Mutating a Minibinder Against a DUF4440 Protein

The target is a DUF4440 domain-containing protein from Hyphomicrobiales, possibly a single domain of it: MMDTDLGGSITVPADVQSVLDAYAAGFDDFDAEAVAECFAYPATLWQGGRGNVFDDEEDLIENVEALLDIFEREEIVHSTFRIEDAAFGQDSGAALLSWRQERADGEAALEFTCRYLFIRDGEDGAWRIATTVTD

The starting binder is a helical chain of 70 residues: SKERAKEAEKFALRFFFNILAERLAGGNPDLLAKLQEKADDFVDNMDDKSFEEVYDEVKSEFEEIVEESQ

Folding the sequences together gives this model.
């Protein structure tokens, strides 16, 4: 049965959904390379009015590894998300996600929202994250 | 580079502690400001400290600030 959404769920193109799933799985697998592969470079990440530009995968991997060290210390084992809003054109798009980082018993250690800007990148035209803005 | 690696560590710490501060403050704006100022002070001045030292120190300071707010 075709699912006609009456305003309850937000969808993105199937290949964007695949990028978001791979991104979350990278954190779950503690695989910084997998996370960094979801980005286009230079990647710009913002939070609290501060930003950082990561010129290549190696630079972002260092940031993700530091974050995964924190996840390990906090005993965070699962990152789940919900798409709260999205707008995609042919070659660019934006999504607002709410995240819940959980411990093994399902308790939320962290909850936050993050805005993502996507572009088509490289010769393959794959969707990749160019910018994040964490609330 | 060594400087860029340190900036990546700072960014990860700011990310985590900003989100944790909001959770601990529970909507109390004065408590949130105290937690954020403490985290920013430690992270902005971490150039001579390890990532682990700053993580541990800010966690400890957050516990003290929250206990004092009770």
């Amino acid at each position: 049965m075709m699912d006609t959404d009456l305003g309850g769920s937000i969808t993105v193109p199937a290949d964007v959904q695949s990028v978001l799933d791979a991104y979350a799985a990278g954190f779950d697998d503690f695989d910084a390379e997998a996370v960094a592969e979801c980005f286009a470079y230079p990647a710009t990440l913002w939070q609290g009015g501060r930003g950082n530009v990561f010129d290549d995968e190696e630079d972002l991997i260092e940031n993700v590894e530091a974050l995964l060290d924190i996840f390990e210390r906090e005993e965070i084992v699962h990152s789940t998300f919900r798409i709260e809003d999205a707008a995609f054109g042919q070659d660019s798009g934006a999504a607002l996600l709410s995240w819940r980082q959980e411990r093994a018993d399902g308790e939320a250690a962290l909850e936050f929202t993050c805005r993502y800007l996507f572009i088509r990148d490289g010769e393959d035209g794959a969707w990749r994250i160019a910018t994040t803005v964490t609330d | 580079s060594k400087e860029r690696a340190k900036e990546a560590e700072k960014f990860a710490l700011r990310f985590f502690f900003n989100i944790l501060a909001e959770r601990l403050a529970g909507g109390n704006p004065d408590l949130l400001a105290k937690l954020q100022e403490k985290a920013d002070d430690f992270v902005d001045n971490m150039d001579d400290k390890s990532f682990e030292e700053v993580y541990d120190e800010v966690k400890s300071e957050f516990e003290e600030i929250v206990e004092e707010s009770q």

The site spans a helical stretch of the target, from E58 to E74, and neighboring strands bearing Q47, R50, L110, F112 and T134. Binder helix 1 lies across both, helix 2 offers acidic residues to target R50, and helix 3 meets the target around I70, R73 and E74.

All structures and binding outcomes here are computer predictions, not measurements. Each variant is made from and compared with the template, the best design so far, and its mutations carry forward only if it improves on that template.

1. Problem: In helix 1, binder A8 touches target E62 and N63, while binder F15 rests against target Q47, L67, F112 and T134. What does A8H/F15T do? Solution: The pair is predicted to be damaging. H8 adds contact with target F54 and a hydrogen bond to the target's D59 backbone, but T15 keeps only Q47. Lost nonpolar packing may contribute, though the mutations cannot be judged separately.

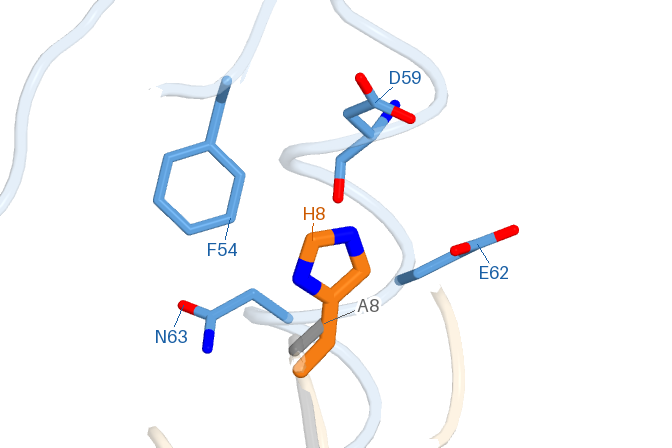
A8H beside target F54, D59, E62 and N63, with the old side chain gray, the new one orange and target residues blue. These views use one predicted model apiece and draw its polar contacts as dashes; the description keeps to bonds found in a majority of the models.

2. Problem: Next to F15, binder F16 lies against target I70, E74 and L110. How does F15A/F16Y fare? Solution: The prediction is that it is tolerated, with no clear change. A15 reaches only target Q47, while Y16 keeps the ring's contacts and hydrogen-bonds to target E74. The new hydroxyl may offset the lost packing.

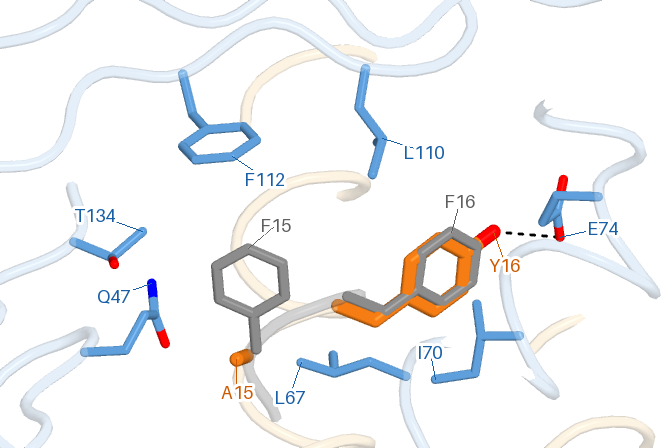
F15A/F16Y with target Q47, L67, I70, E74, L110, F112 and T134.

3. Problem: Binder R14 in helix 1 sits against target R50, a like charge, and binder F16 covers target I70, E74 and L110. What follows from R14Q/F16L? Solution: This variant is predicted to be severely damaging. Both new residues keep the old neighbors, but binder R23 loses its salt bridge to target E111. Removing a repulsion should help, so suspicion falls on leucine filling the space less well than a ring.

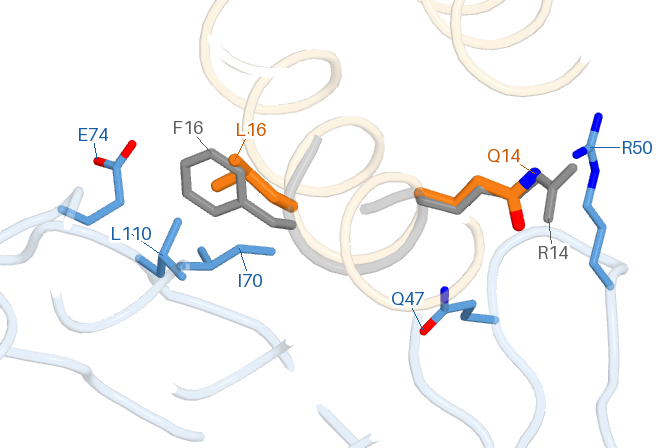
R14Q/F16L with target Q47, R50, I70, E74 and L110.

4. Problem: Binder R14 still faces target R50. What happens with R14W alone? Solution: Tryptophan is predicted to be tolerated, and the template stays. It spreads over target Q47, G48 and R50, while binder F11 loses its hold on Q47. Relief of the repulsion may be canceled by that loss.

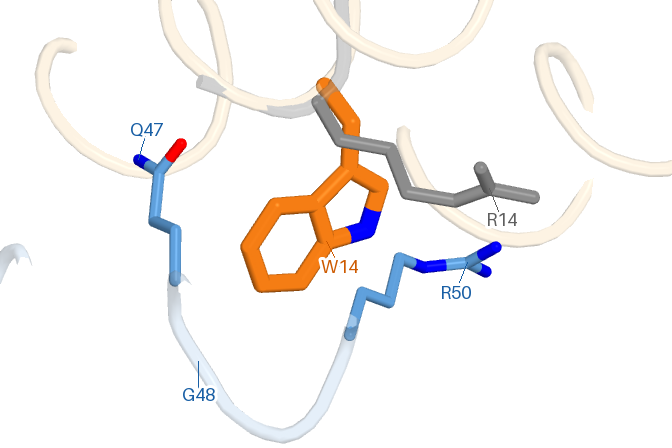
R14W with target Q47, G48 and R50.

5. Problem: In helix 3, binder Y55 leans on target I70 and R73 and hydrogen-bonds to target E74. What is the effect of Y55R? Solution: It is predicted to be highly damaging, and the model cannot place the binder reliably. Arginine could in principle pair with E74, but it probably misses the ring's packing and brings positive charge close to R73.

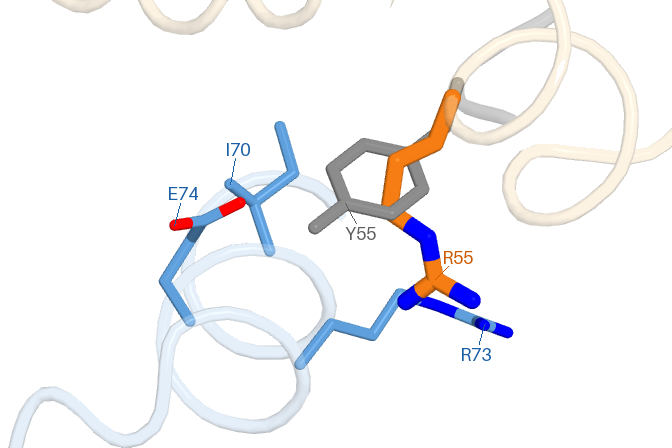
Y55R laid onto the template's pose, with target I70, R73 and E74.

6. Problem: Binder A5, early in helix 1, only grazes target E62. Does A5K matter? Solution: The mutation is predicted to be advantageous, and the variant becomes the template. K5 also makes little contact with E62, and the salt bridges from binder R4 to target D55 and binder D40 to target R50 disappear. These contacts do not explain the gain, though attraction to the acidic target helix might.

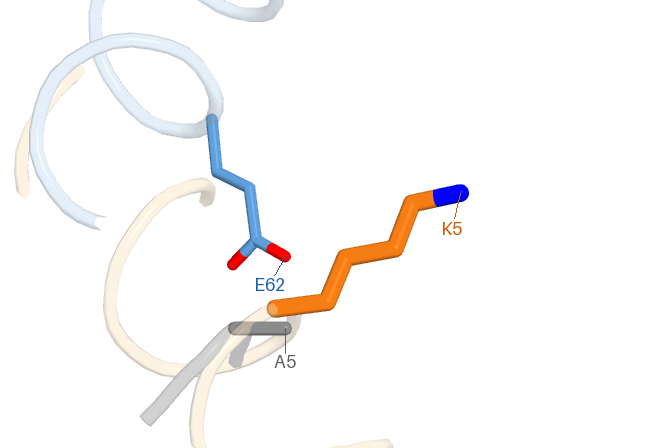
A5K near target E62.

7. Problem: Binder F16 meets target I70, E74 and L110, and binder F51 in helix 3 meets target A66, D69 and I70. What comes of F16V/F51Q? Solution: Together they are predicted to be severely damaging. The binder shifts, and both new residues end up against target W46. Removing both rings around I70 at once may leave too little to hold the original pose.

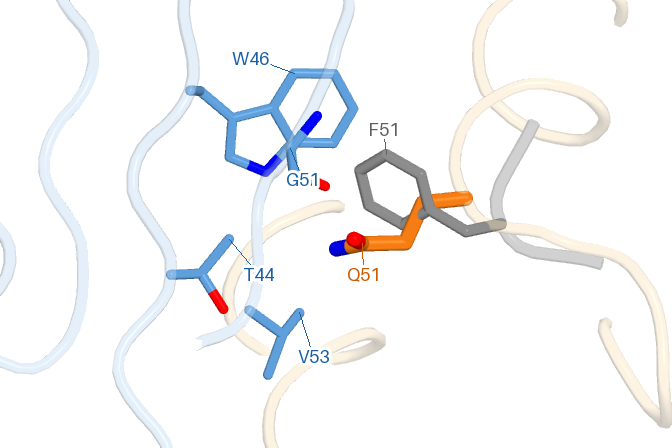
F51Q, with the old binder laid onto the new pose, beside target T44, W46, G51 and V53.

8. Problem: In helix 1, binder L13 brushes target I70, and binder I19 sits against target L110 and F112. How does L13I/I19N compare? Solution: The model predicts a strongly damaging effect. I13 has no lasting target contact, and N19 stays beside L110 and F112. Placing a polar amide against these nonpolar side chains is the likelier cost, although it is not isolated.

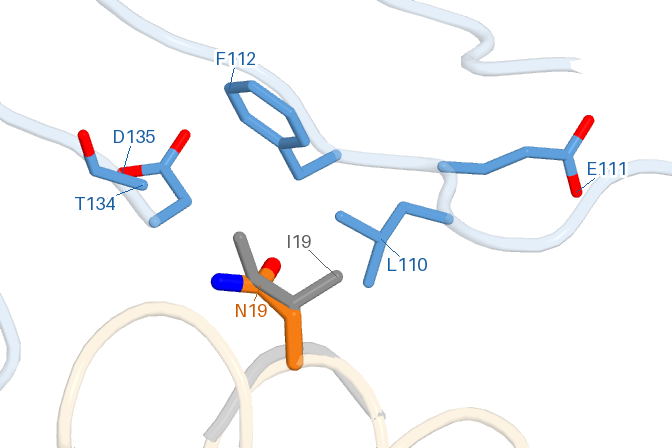
I19N with target L110, E111, F112, T134 and D135.

9. Problem: Binder E9 in helix 1 lies at the fringe of target A66, while binder Y55 contacts target R73 and hydrogen-bonds to target E74. What does E9L/Y55I bring? Solution: This combination is predicted to be damaging. L9 settles on A66 and I55 on target I70, but position 55 gives up R73 and E74. As with Y55R, losing tyrosine's ring and hydroxyl is a plausible cause.

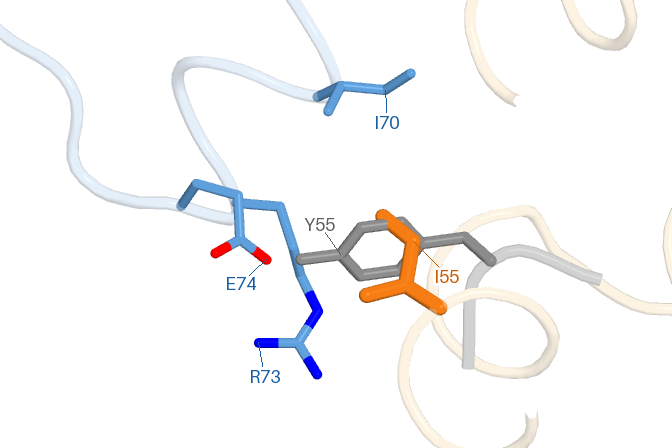
Y55I with target I70, R73 and E74.

10. Problem: Binder F15 contacts target Q47, L67, F112 and T134. What happens with F15L? Solution: Leucine is predicted to be damaging. It gains a backbone hydrogen bond with Q47 but no longer reaches F112, and binder F11 lets go of Q47. Shorter reach may matter, yet alanine is tolerated here alongside F16Y, so size alone is an incomplete explanation.

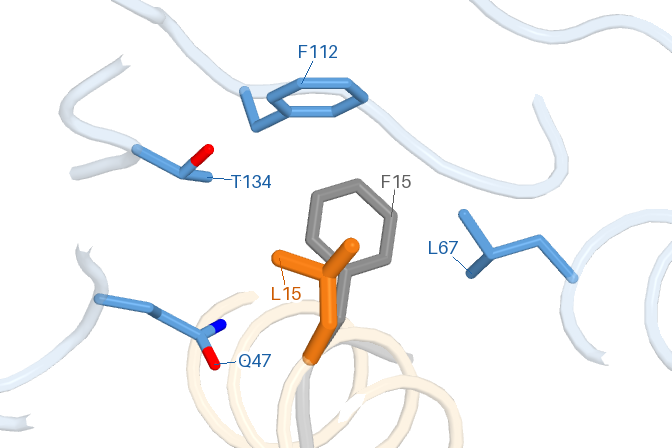
F15L with target Q47, L67, F112 and T134.

11. Problem: Binder L20 in helix 1 makes only glancing contact with target L110. How does L20T turn out? Solution: It is predicted to be very damaging. T20 remains marginal, but binder R23 loses its hydrogen bond to the target's A108 backbone and its salt bridge to target E111. Threonine, branched close to the backbone and less suited to helices, may unsettle this part of helix 1.

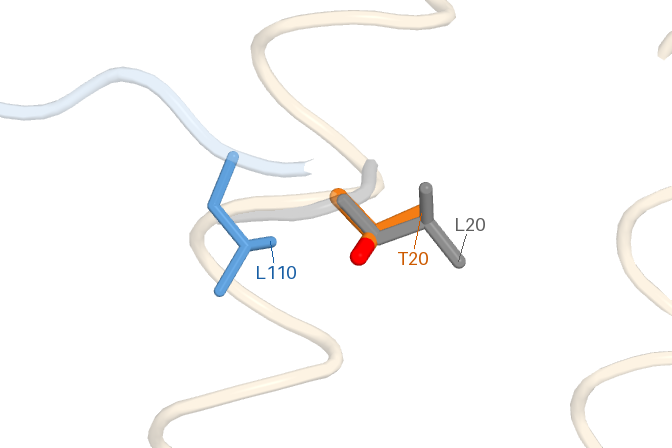
L20T near target L110.

12. Problem: Starting again from binder L20 at the edge of target L110, what does L20G do? Solution: Glycine is predicted to be damaging, though less so than threonine. It too scarcely meets L110, and binder R23 keeps its contacts. Both replacements favor helices less than leucine does, suggesting that L20 supports the binder's own structure.

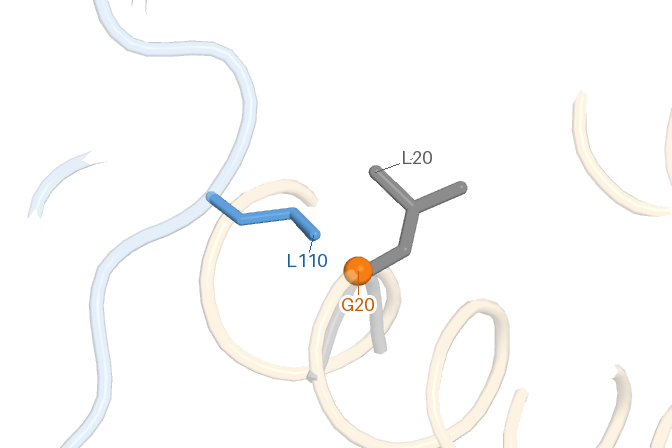
L20G near target L110.

13. Problem: Binder I19 touches target L110 and F112, and binder F51 touches target A66, D69 and I70. What is the result of I19L/F51Q? Solution: The pair is predicted to be advantageous and joins A5K in the template. L19 keeps its nonpolar partners, while Q51 stays against I70 and hydrogen-bonds to the target's A66 backbone. Binder L13 also settles onto I70. Either mutation could supply the gain, and the return of F51Q suggests that F16V drives the damage in variant 7.

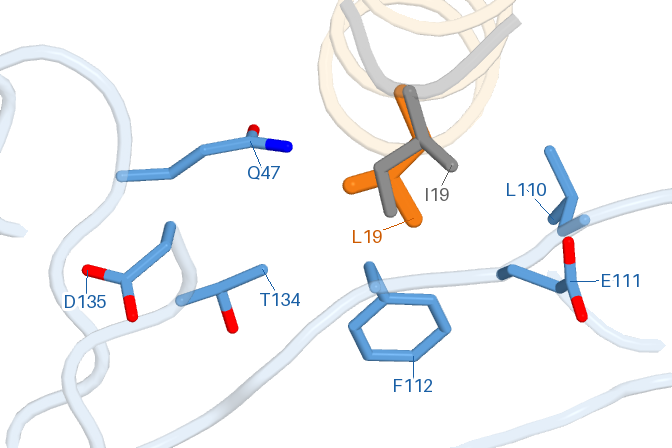
I19L with target Q47, L110, E111, F112, T134 and D135.

14. Problem: Binder E52 in helix 3 forms a salt bridge with target R73. How does E52K fare? Solution: The charge reversal is predicted to be severely damaging. K52 still lies against R73, but the salt bridge is gone. An attraction has presumably become a repulsion.

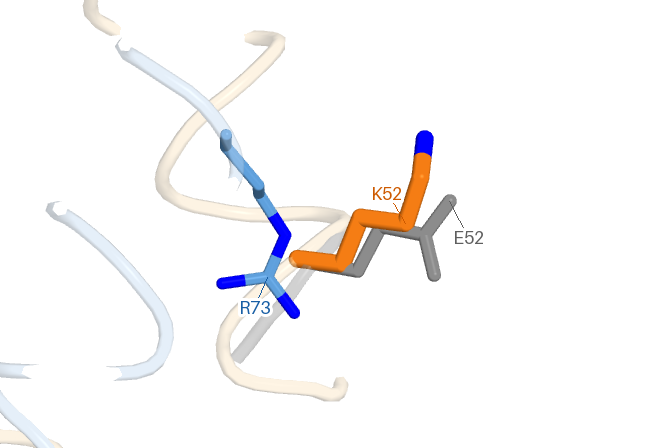
E52K with target R73.

15. Problem: Binder E7 in helix 1 has only faint contact with target N63. What follows from E7R? Solution: Arginine is predicted to be tolerated, leaving the template unchanged. R7 forms a salt bridge with target D59, while binder N18 loses a hydrogen bond to target Q47. The gain and loss may balance.

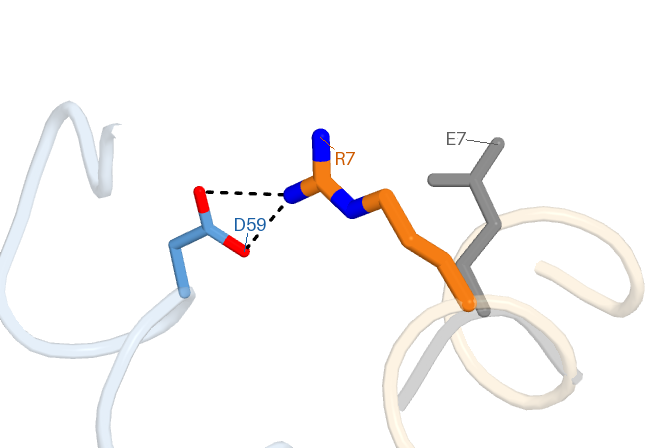
E7R with target D59.

16. Problem: Binder F15 now contacts target Q47, L67 and T134, and binder Q51 meets target I70 and the A66 backbone. What does F15S/Q51R do? Solution: With little net change, this variant is predicted to be tolerated. S15 touches only Q47, while R51 rests on A66 and forms a salt bridge with target D69. As in variant 2, a new polar contact may compensate for a small residue at position 15.

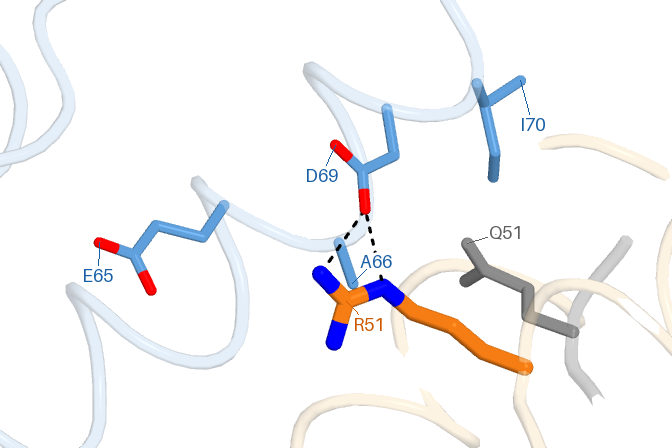
Q51R with target E65, A66, D69 and I70.

17. Problem: Binder D40 in helix 2 pairs with target R50 in the starting design but has no stable partner in the template. What is the effect of D40A? Solution: Alanine is predicted to be tolerated, with no evident gain. It also stays clear of the target, so this position probably contributes little.

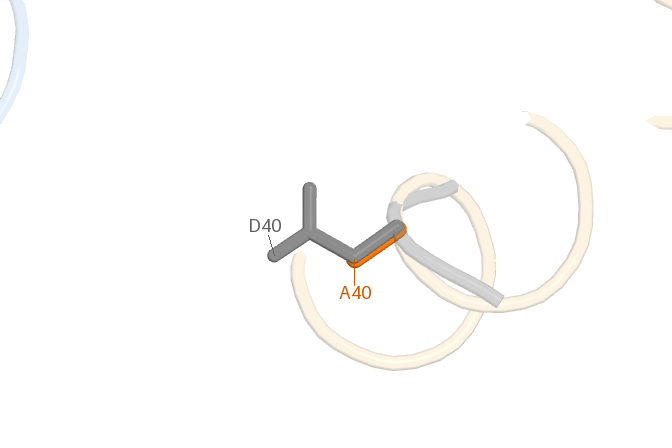
D40A, with no target residue close enough to be drawn.

18. Problem: Binder F15 lies against target Q47, L67 and T134, with a backbone hydrogen bond to Q47. How does F15Q compare? Solution: Glutamine is predicted to be damaging. It keeps that bond and adds one to target N63, but abandons the packing, and binder N18 loses its hydrogen bond to Q47. The new bond apparently cannot repay these losses.

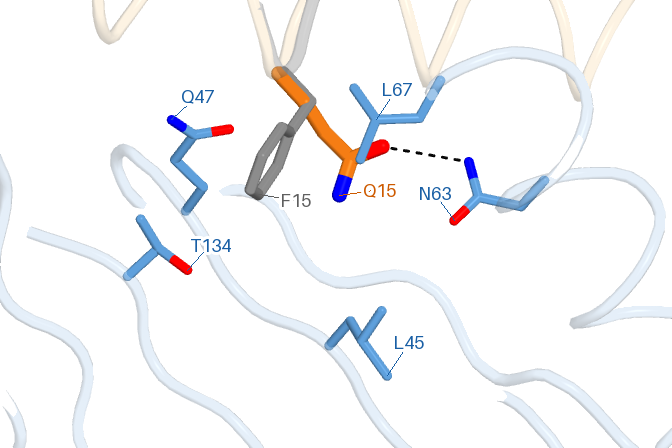
F15Q with target L45, Q47, N63, L67 and T134.

19. Problem: Binder E7 skims target N63, while binder R23 in helix 1 hydrogen-bonds to the backbone of target A108 and A109 and pairs with target E111. What comes of E7R/R23K? Solution: The pair is predicted to be tolerated and is not carried forward. R7 again bridges to target D59, and K23 keeps the backbone bonds but loses E111. Since E7R alone is neutral, the E111 bridge looks dispensable here.

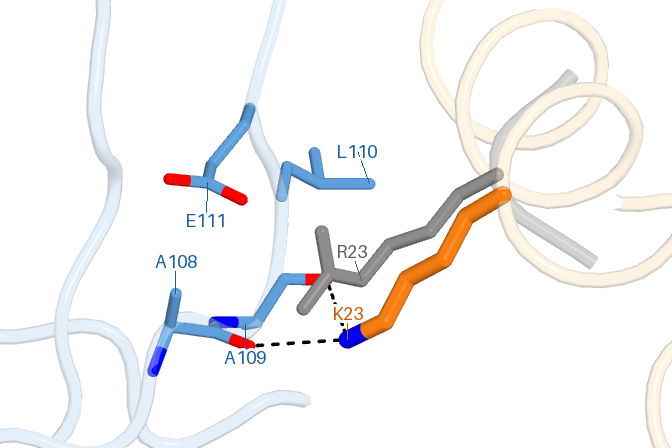
R23K with target A108, A109, L110 and E111.

The best design is variant 13, which carries A5K/I19L/F51Q and is predicted to bind better than the start, with a confidently modelled interface: SKERKKEAEKFALRFFFNLLAERLAGGNPDLLAKLQEKADDFVDNMDDKSQEEVYDEVKSEFEEIVEESQ

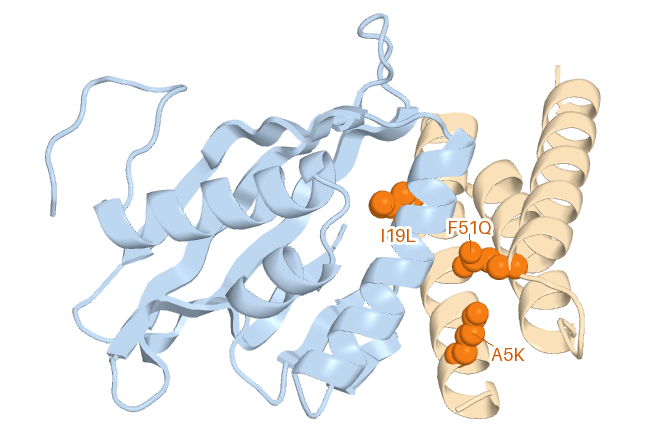
The whole final complex, with the target pale blue, the binder pale orange and side chains that differ from the start as orange spheres.

For this target, the predictions favor a nonpolar face on binder helix 1: an aromatic ring at 16 against target I70 and L110, an aliphatic residue at 19 against target L110 and F112, and leucine at 20, probably to support the helix. Phenylalanine is the safest choice at 15, where small residues are tolerated only alongside a mutation that adds a polar contact. Lysine is favored at 5, near the acidic target helix, and either arginine or lysine at 23 can hydrogen-bond to the backbone of target A108 and A109.

On helix 3, the predictions favor an acid at 52 for target R73 and tyrosine at 55 for target I70, R73 and E74. Glutamine suits 51, at least together with L19. They argue against positive charge at 52 or 55, threonine or glycine at 20 and, less certainly because the mutations come in pairs, a polar residue at 19 or loss of the ring at 16. Binder positions 7, 14 and 40 accept substitution without a clear predicted benefit.